Biochemist: The target is the GAF domain of the Escherichia coli diguanylate cyclase DgcP: SLESLVRQLLEMLEMVTDMESTYLTKVDVEARLQHIMFARNSQKMYIPENFTVSWDYSLCKRAIDENCFFSDEVPDRWGDCIAARNLGITTFLSTPIHLPDGSFYGTLCAASSEKRQWSERAEQVLQLFAGLIAQYI

The starting design is an 83-residue minibinder: HLTKKEKEEAAEKEAKRVGEKYKDRIDDITDEDIEEMVKNVKDEDLKRFFARLLNLVLSDKNLTKEEKRELLQMIARLMVELN

Backbone model:
Amino acid sequence: SLESLVRQLLEMLEMVTDMESTYLTKVDVEARLQHIMFARNSQKMYIPENFTVSWDYSLCKRAIDENCFFSDEVPDRWGDCIAARNLGITTFLSTPIHLPDGSFYGTLCAASSEKRQWSERAEQVLQLFAGLIAQYI
Amino acid sequence: HLTKKEKEEAAEKEAKRVGEKYKDRIDDITDEDIEEMVKNVKDEDLKRFFARLLNLVLSDKNLTKEEKRELLQMIARLMVELN
Repeated sequence: SLESLVRQLLEMLEMVTDMESTYLTKVDVEARLQHIMFARNSQKMYIPENFTVSWDYSLCKRAIDENCFFSDEVPDRWGDCIAARNLGITTFLSTPIHLPDGSFYGTLCAASSEKRQWSERAEQVLQLFAGLIAQYI
Repeated sequence: HLTKKEKEEAAEKEAKRVGEKYKDRIDDITDEDIEEMVKNVKDEDLKRFFARLLNLVLSDKNLTKEEKRELLQMIARLMVELN
């Protein structure tokens, strides 16, 4: 099932990224809403499943708008993203998910309350997983 | 035509088999070993996907041997489930 696939990928992402929370979102650009479909939280930070937040103030939109998909200084760079600040996100890594027809579905994300170093391999794995997920949607 | 439970059991069995097969030479896995791991994946696009993923994980210098072994088991499980 899609859930089983995504949960396994989120577990592997934690190992590859060393980030405590990994999650999949679906974005409704017209409604300006981001929905958290599945989340894995291995430590104290809690990304809530089935929760909907503003797309306009999300880290994911900021990453796309700025063409910068990694930051280990989220409070300094994107501190006006209130939901992320309230969750305690310090390090954020993401990639957009496009369906085979090219349409934007949402994002695949990793986040930590601590600083983590950027890794080219971690980004490549994230992008591969986003592509696989898009095939199963 | 496996049931969901039977498929899950087959995936776990394959994960254990692969994990044991490579545990003592995880840093010495070759391209030929990767080809062997993915040979039974029916879909050619998935076969290429898994080969690429295995290459990225096994060549990552920031991952420990135990992390690589665990990821190998997880990838093996997924290959069965998606096959």

How does it sit?

Structural biologist: Its third and fourth helices lie against a helical face of the target. Helix 3 covers target residues from Arg121 to Leu132, while helix 4 mainly covers those from Leu5 to Val16. These structures and all binding effects are predictions; none of the binders has been made or assayed.

Biochemist: With that as the working design, what does Glu81Arg do?

Structural biologist: Glu81, on helix 4, hydrogen-bonds to target Gln8. The edit is predicted to be deleterious. Arginine keeps that bond and also rests against Gln8, so the contacts don't explain the loss.

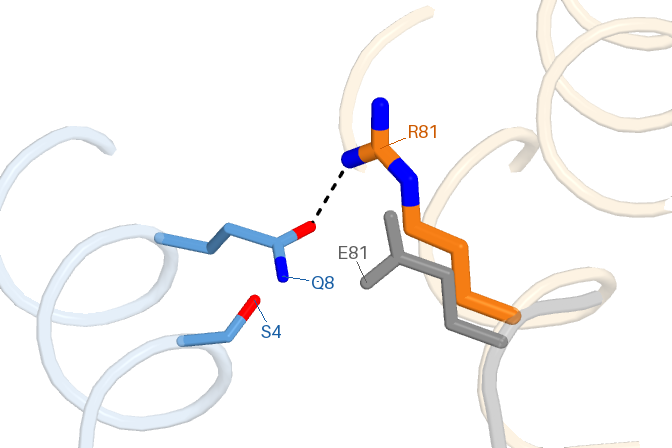
Glu81Arg beside target Ser4 and Gln8, with the old side chain gray, the new one orange and target residues blue. The close-ups each come from a single predicted structure, whose polar contacts are dashed; only those that persist from model to model count as bonds in the text.

Biochemist: And Leu53Ile, on helix 3?

Structural biologist: Leu53 sits against target Val125 and Phe129. Predicted affinity decreases. Isoleucine keeps Phe129 but trades Val125 for target Leu128, suggesting that branching nearer the backbone fits this patch less well.

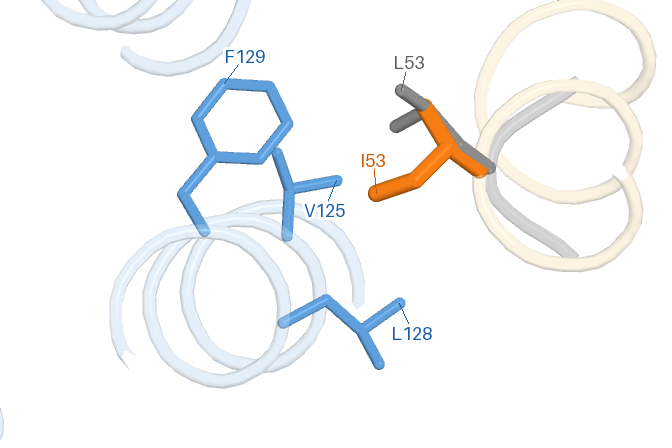
Leu53Ile with target Val125, Leu128 and Phe129.

Biochemist: What about Met74Phe?

Structural biologist: Met74, on helix 4, lies against target Glu11 and Met12. This edit is predicted to be very harmful. The mutant has no reliable placement on the target, perhaps because a rigid ring cannot settle where flexible methionine does.

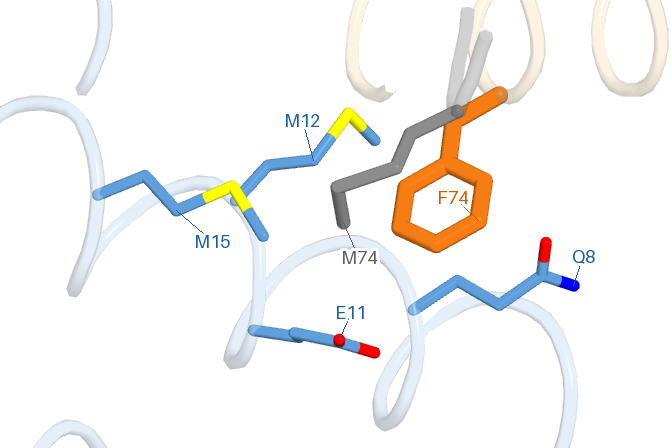
Met74Phe with target Gln8, Glu11, Met12 and Met15.

Biochemist: How does Arg52Tyr fare?

Structural biologist: Arg52, on helix 3, leans on target Leu128. The swap is predicted to be neutral, so arginine stays. Tyrosine touches the same leucine, its ring plausibly standing in for arginine's hydrocarbon stem.

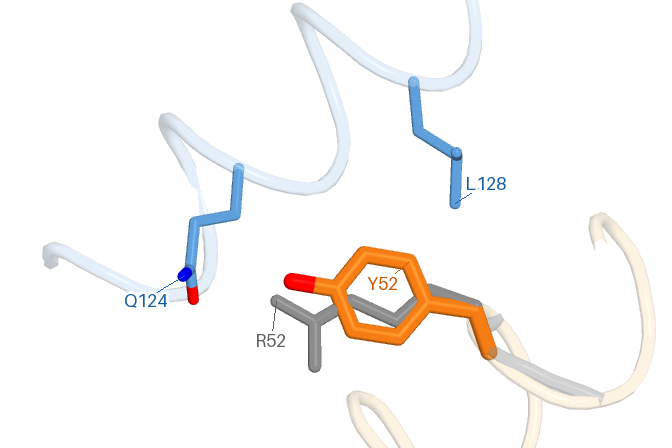
Arg52Tyr with target Gln124 and Leu128.

Biochemist: And Leu82Asp, at the end of helix 4?

Structural biologist: Leu82 nestles among target Leu5, Leu132 and Tyr136. Predicted affinity decreases sharply, and no convincing complex emerges. Placing a carboxylate among those largely nonpolar side chains probably strips it of water with little in return.

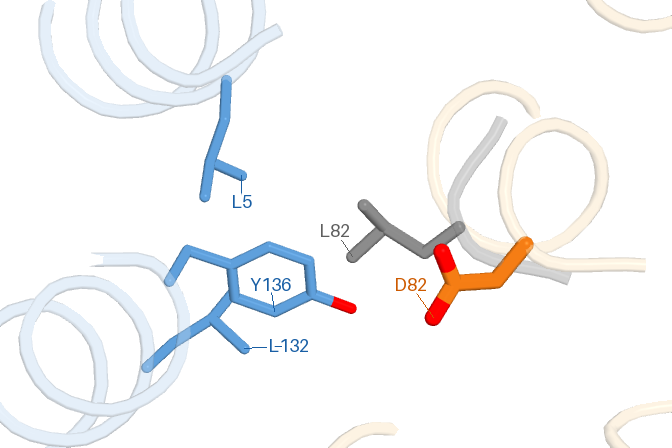
Leu82Asp, overlaid on the working design's pose, with target Leu5, Leu132 and Tyr136.

Biochemist: Back at position 52, what does Arg52Phe do?

Structural biologist: It again replaces the arginine lying on target Leu128, and is predicted to diminish binding. Phenylalanine keeps that contact, so the cause is unclear. Since tyrosine is tolerated, a polar tip may matter here.

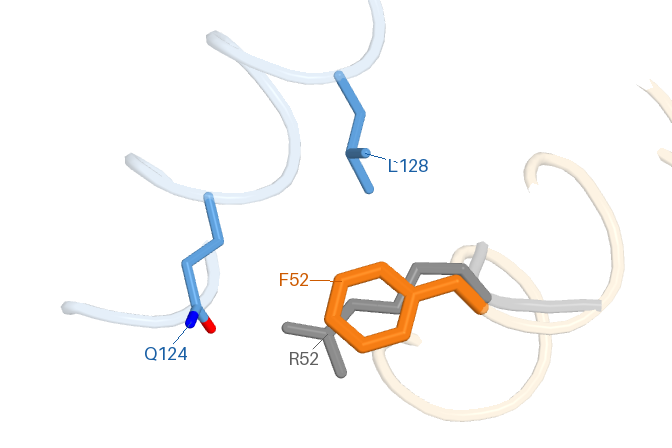
Arg52Phe with target Gln124 and Leu128.

Biochemist: What happens with Leu71Val?

Structural biologist: Leu71, on helix 4, fits against target Met12, Met15 and Val16. Valine is predicted to be strongly deleterious, leaving the binding arrangement uncertain. It is probably too short to fill this hydrophobic patch.

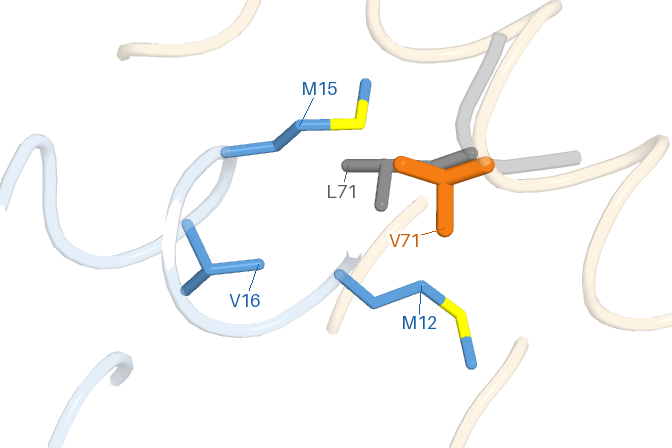
Leu71Val with target Met12, Met15 and Val16.

Biochemist: And Glu81Trp?

Structural biologist: This replaces the glutamate that hydrogen-bonds to target Gln8. It is predicted to be harmless, but offers no gain and isn't kept. Tryptophan only grazes target Ser4 and Gln8; shedding the negative charge may offset the lost bond.

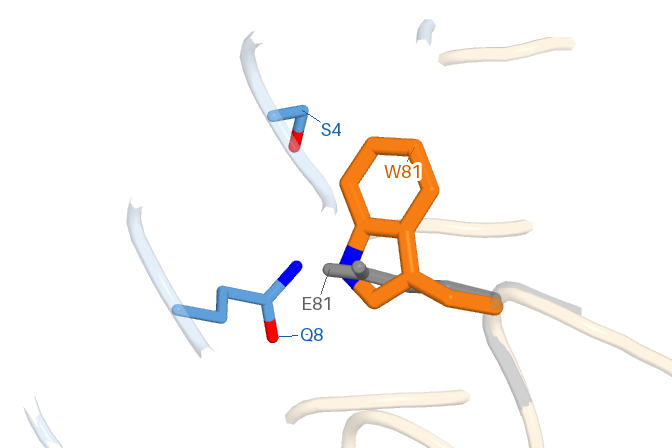
Glu81Trp with target Ser4 and Gln8.

Biochemist: How about Leu56Val, on helix 3?

Structural biologist: Leu56 rests on target Gln124 and Val125. Predicted affinity decreases with valine, which touches target Arg121 instead, while binder Phe49 loses contact with target Phe129. The shorter side chain seems to seat the helix less snugly.

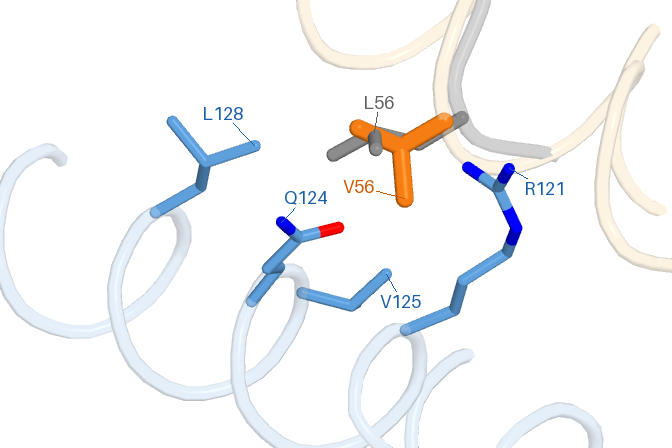
Leu56Val with target Arg121, Gln124, Val125 and Leu128.

Biochemist: What does Leu71Tyr do?

Structural biologist: Exchanging the leucine that meets target Met12, Met15 and Val16 for tyrosine is predicted to diminish binding greatly. This mutant cannot be placed with confidence. Tyrosine may be too bulky or polar, which, together with valine's result, suggests a closely fitted site.

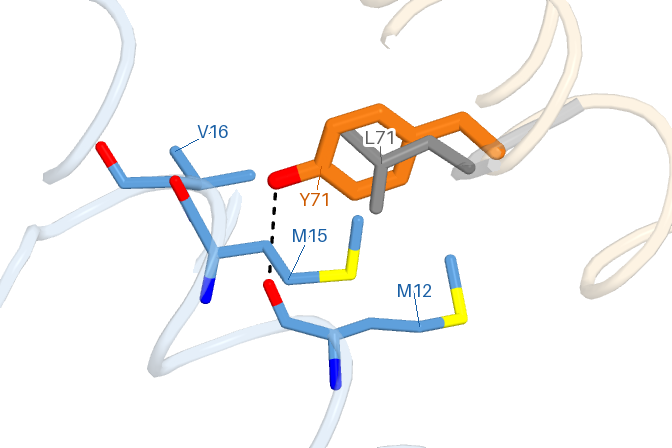
Leu71Tyr with target Met12, Met15 and Val16.

Biochemist: And Leu56Phe?

Structural biologist: A ring replaces the leucine on target Gln124 and Val125, and is predicted to be very harmful. Phenylalanine touches both, reaches target Leu128 and makes a backbone hydrogen bond with target Arg121, but the binder shifts. Its Leu53, Asp60 and Leu71 lose target Val125, Arg121 and Val16, respectively. Making room for the ring apparently costs more across the interface than it earns locally.

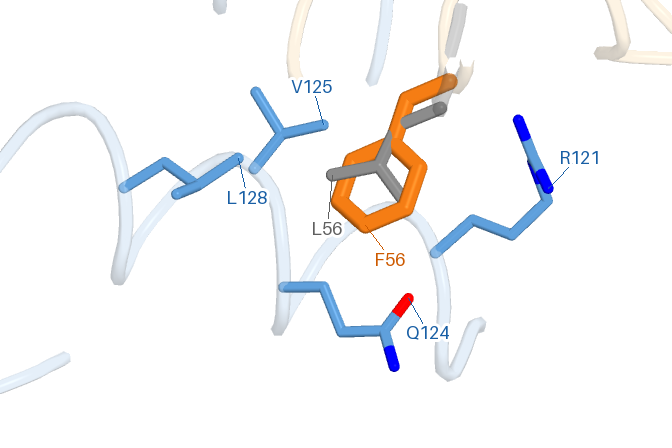
Leu56Phe with target Arg121, Gln124, Val125 and Leu128.

Biochemist: What about Met74Thr?

Structural biologist: Without the methionine against target Glu11 and Met12, predicted affinity decreases steeply. There is no dependable bound structure to inspect, but threonine is short, polar and less suited to helices, so it probably cannot supply the same packing.

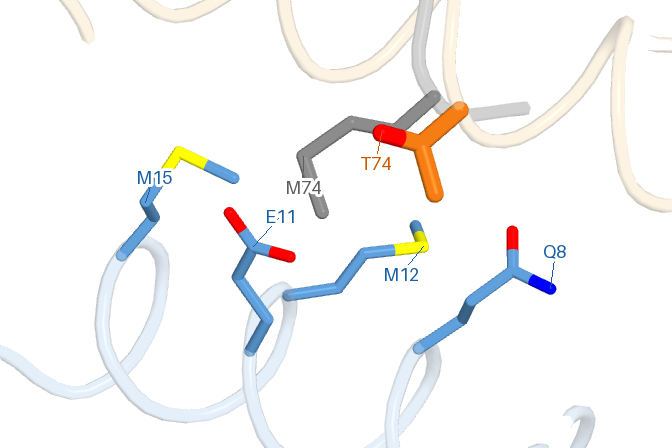
Met74Thr with target Gln8, Glu11, Met12 and Met15.

Biochemist: How does Leu63Arg turn out?

Structural biologist: Leu63, in the loop between helices 3 and 4, only brushes target Met15 and Val16. The edit is predicted to be highly deleterious, with no clear docking arrangement. Such light contacts hardly explain that. The leucine may support the binder's own fold, or a charge may be unwelcome beside that nonpolar patch.

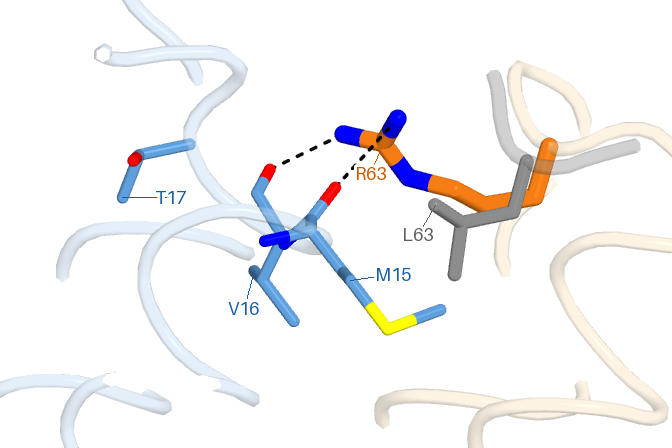
Leu63Arg with target Met15, Val16 and Thr17.

Biochemist: And Glu81Gln?

Structural biologist: The glutamate bonded to target Gln8 becomes an amide. That is predicted to be beneficial, and this mutant becomes the working design. The hydrogen bond persists, so the gain may come from keeping the shape while removing a charge that is costly to draw out of water.

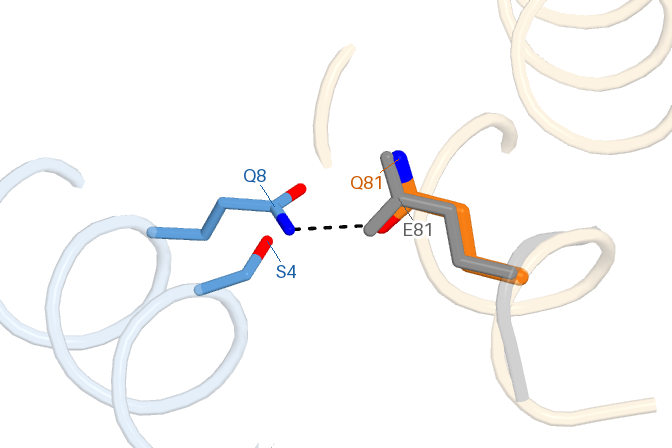
Glu81Gln with target Ser4 and Gln8.

Biochemist: With Gln81 in place, what does Glu70Lys do?

Structural biologist: Glu70, on helix 4, lies against target Met15. The edit is predicted to boost binding substantially, and joins the working design. Lysine keeps the Met15 contact and forms a salt bridge with target Glu11, probably turning repulsion into attraction. Elsewhere, binder Arg52 gains a hydrogen bond to target Gln124.

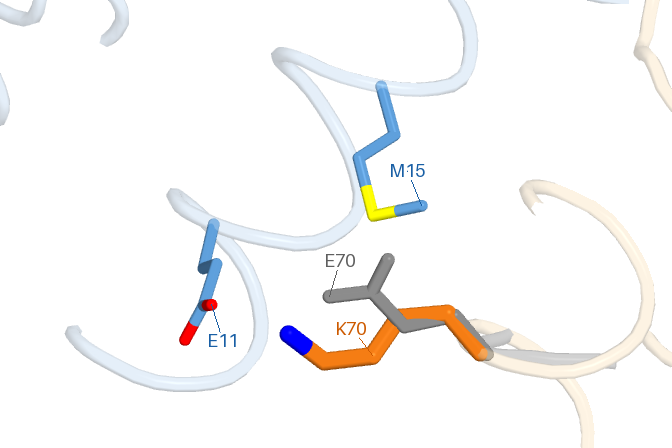
Glu70Lys with target Glu11 and Met15.

Biochemist: What about Leu56Arg on that background?

Structural biologist: Leu56 now touches target Arg121 as well as Gln124 and Val125. Predicted affinity decreases drastically, and the mutant finds no well-defined position. A long, charged side chain probably suits target Val125 poorly and repels Arg121.

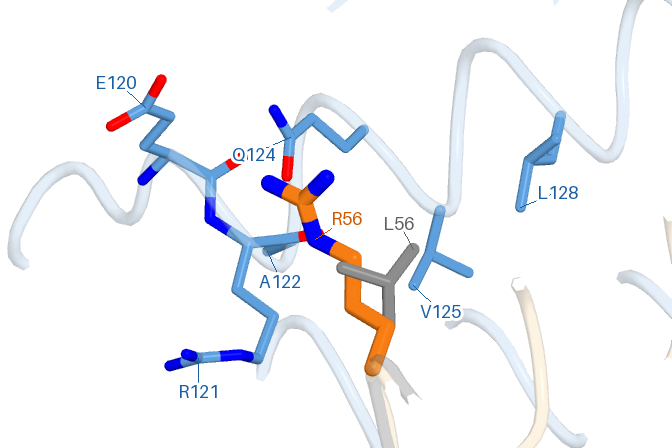
Leu56Arg, overlaid on the working design's pose, with target Glu120, Arg121, Ala122, Gln124, Val125 and Leu128.

Biochemist: And Met74Phe, now alongside Lys70 and Gln81?

Structural biologist: Met74 still contacts target Glu11 and Met12. Phenylalanine is again predicted to be very harmful and yields no trustworthy complex. The likely shape mismatch seems to persist despite the nearby changes in charge.

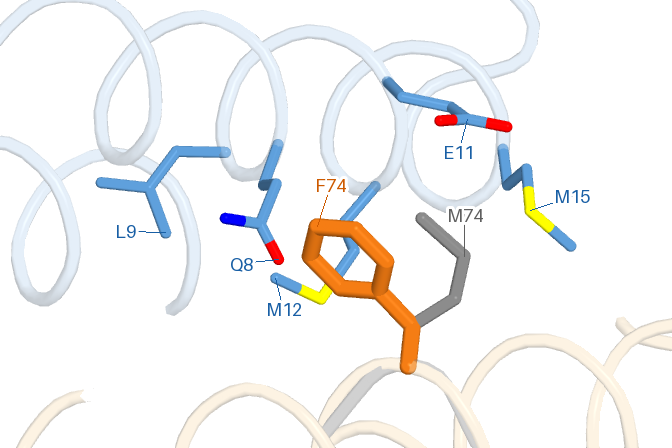
Met74Phe, overlaid on the working design's pose, with target Gln8, Leu9, Glu11, Met12 and Met15.

Biochemist: Which design comes out best overall?

Structural biologist: The one carrying Glu70Lys and Glu81Gln, whose predicted affinity is far above the starting design's and whose interface is modelled with confidence: HLTKKEKEEAAEKEAKRVGEKYKDRIDDITDEDIEEMVKNVKDEDLKRFFARLLNLVLSDKNLTKEEKRKLLQMIARLMVQLN

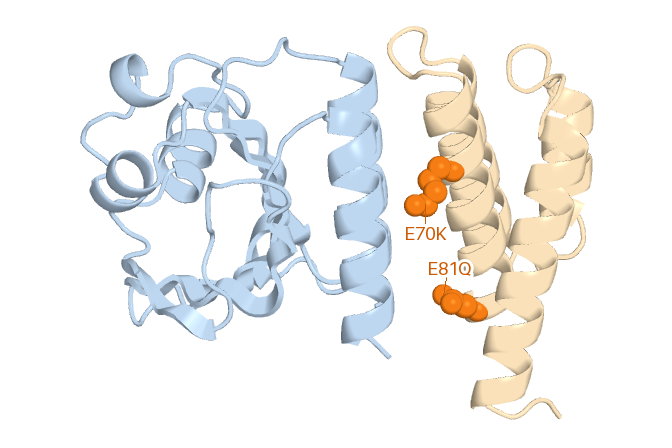
The whole final complex, with the target pale blue, the binder pale orange, and the Glu70Lys and Glu81Gln side chains as orange spheres.

Biochemist: So what does this target want from a binder?

Structural biologist: The predictions favor a closely fitted hydrophobic core. On binder helix 3, that means leucines at 53 and 56 around target Val125. On helix 4, it means Leu71 against target Met12, Met15 and Val16, flexible Met74 beside target Glu11 and Met12, and Leu82 among target Leu5, Leu132 and Tyr136. Leucine is also preferred to arginine at loop position 63. Binder Phe49 and Leu78 add packing, and Ser59 and Asp60 meet target Arg121, though no mutant probes those positions.

Around that core, the predictions favor lysine at binder position 70 to pair with target Glu11, and an uncharged amide at 81 for target Gln8. Binder position 52 accepts arginine or tyrosine better than phenylalanine. They argue against arginine at 81, beta-branched side chains at 53, 56, 71 or 74, aromatic rings at 56, 71 or 74, and charged replacements for the leucines at 56, 63 and 82.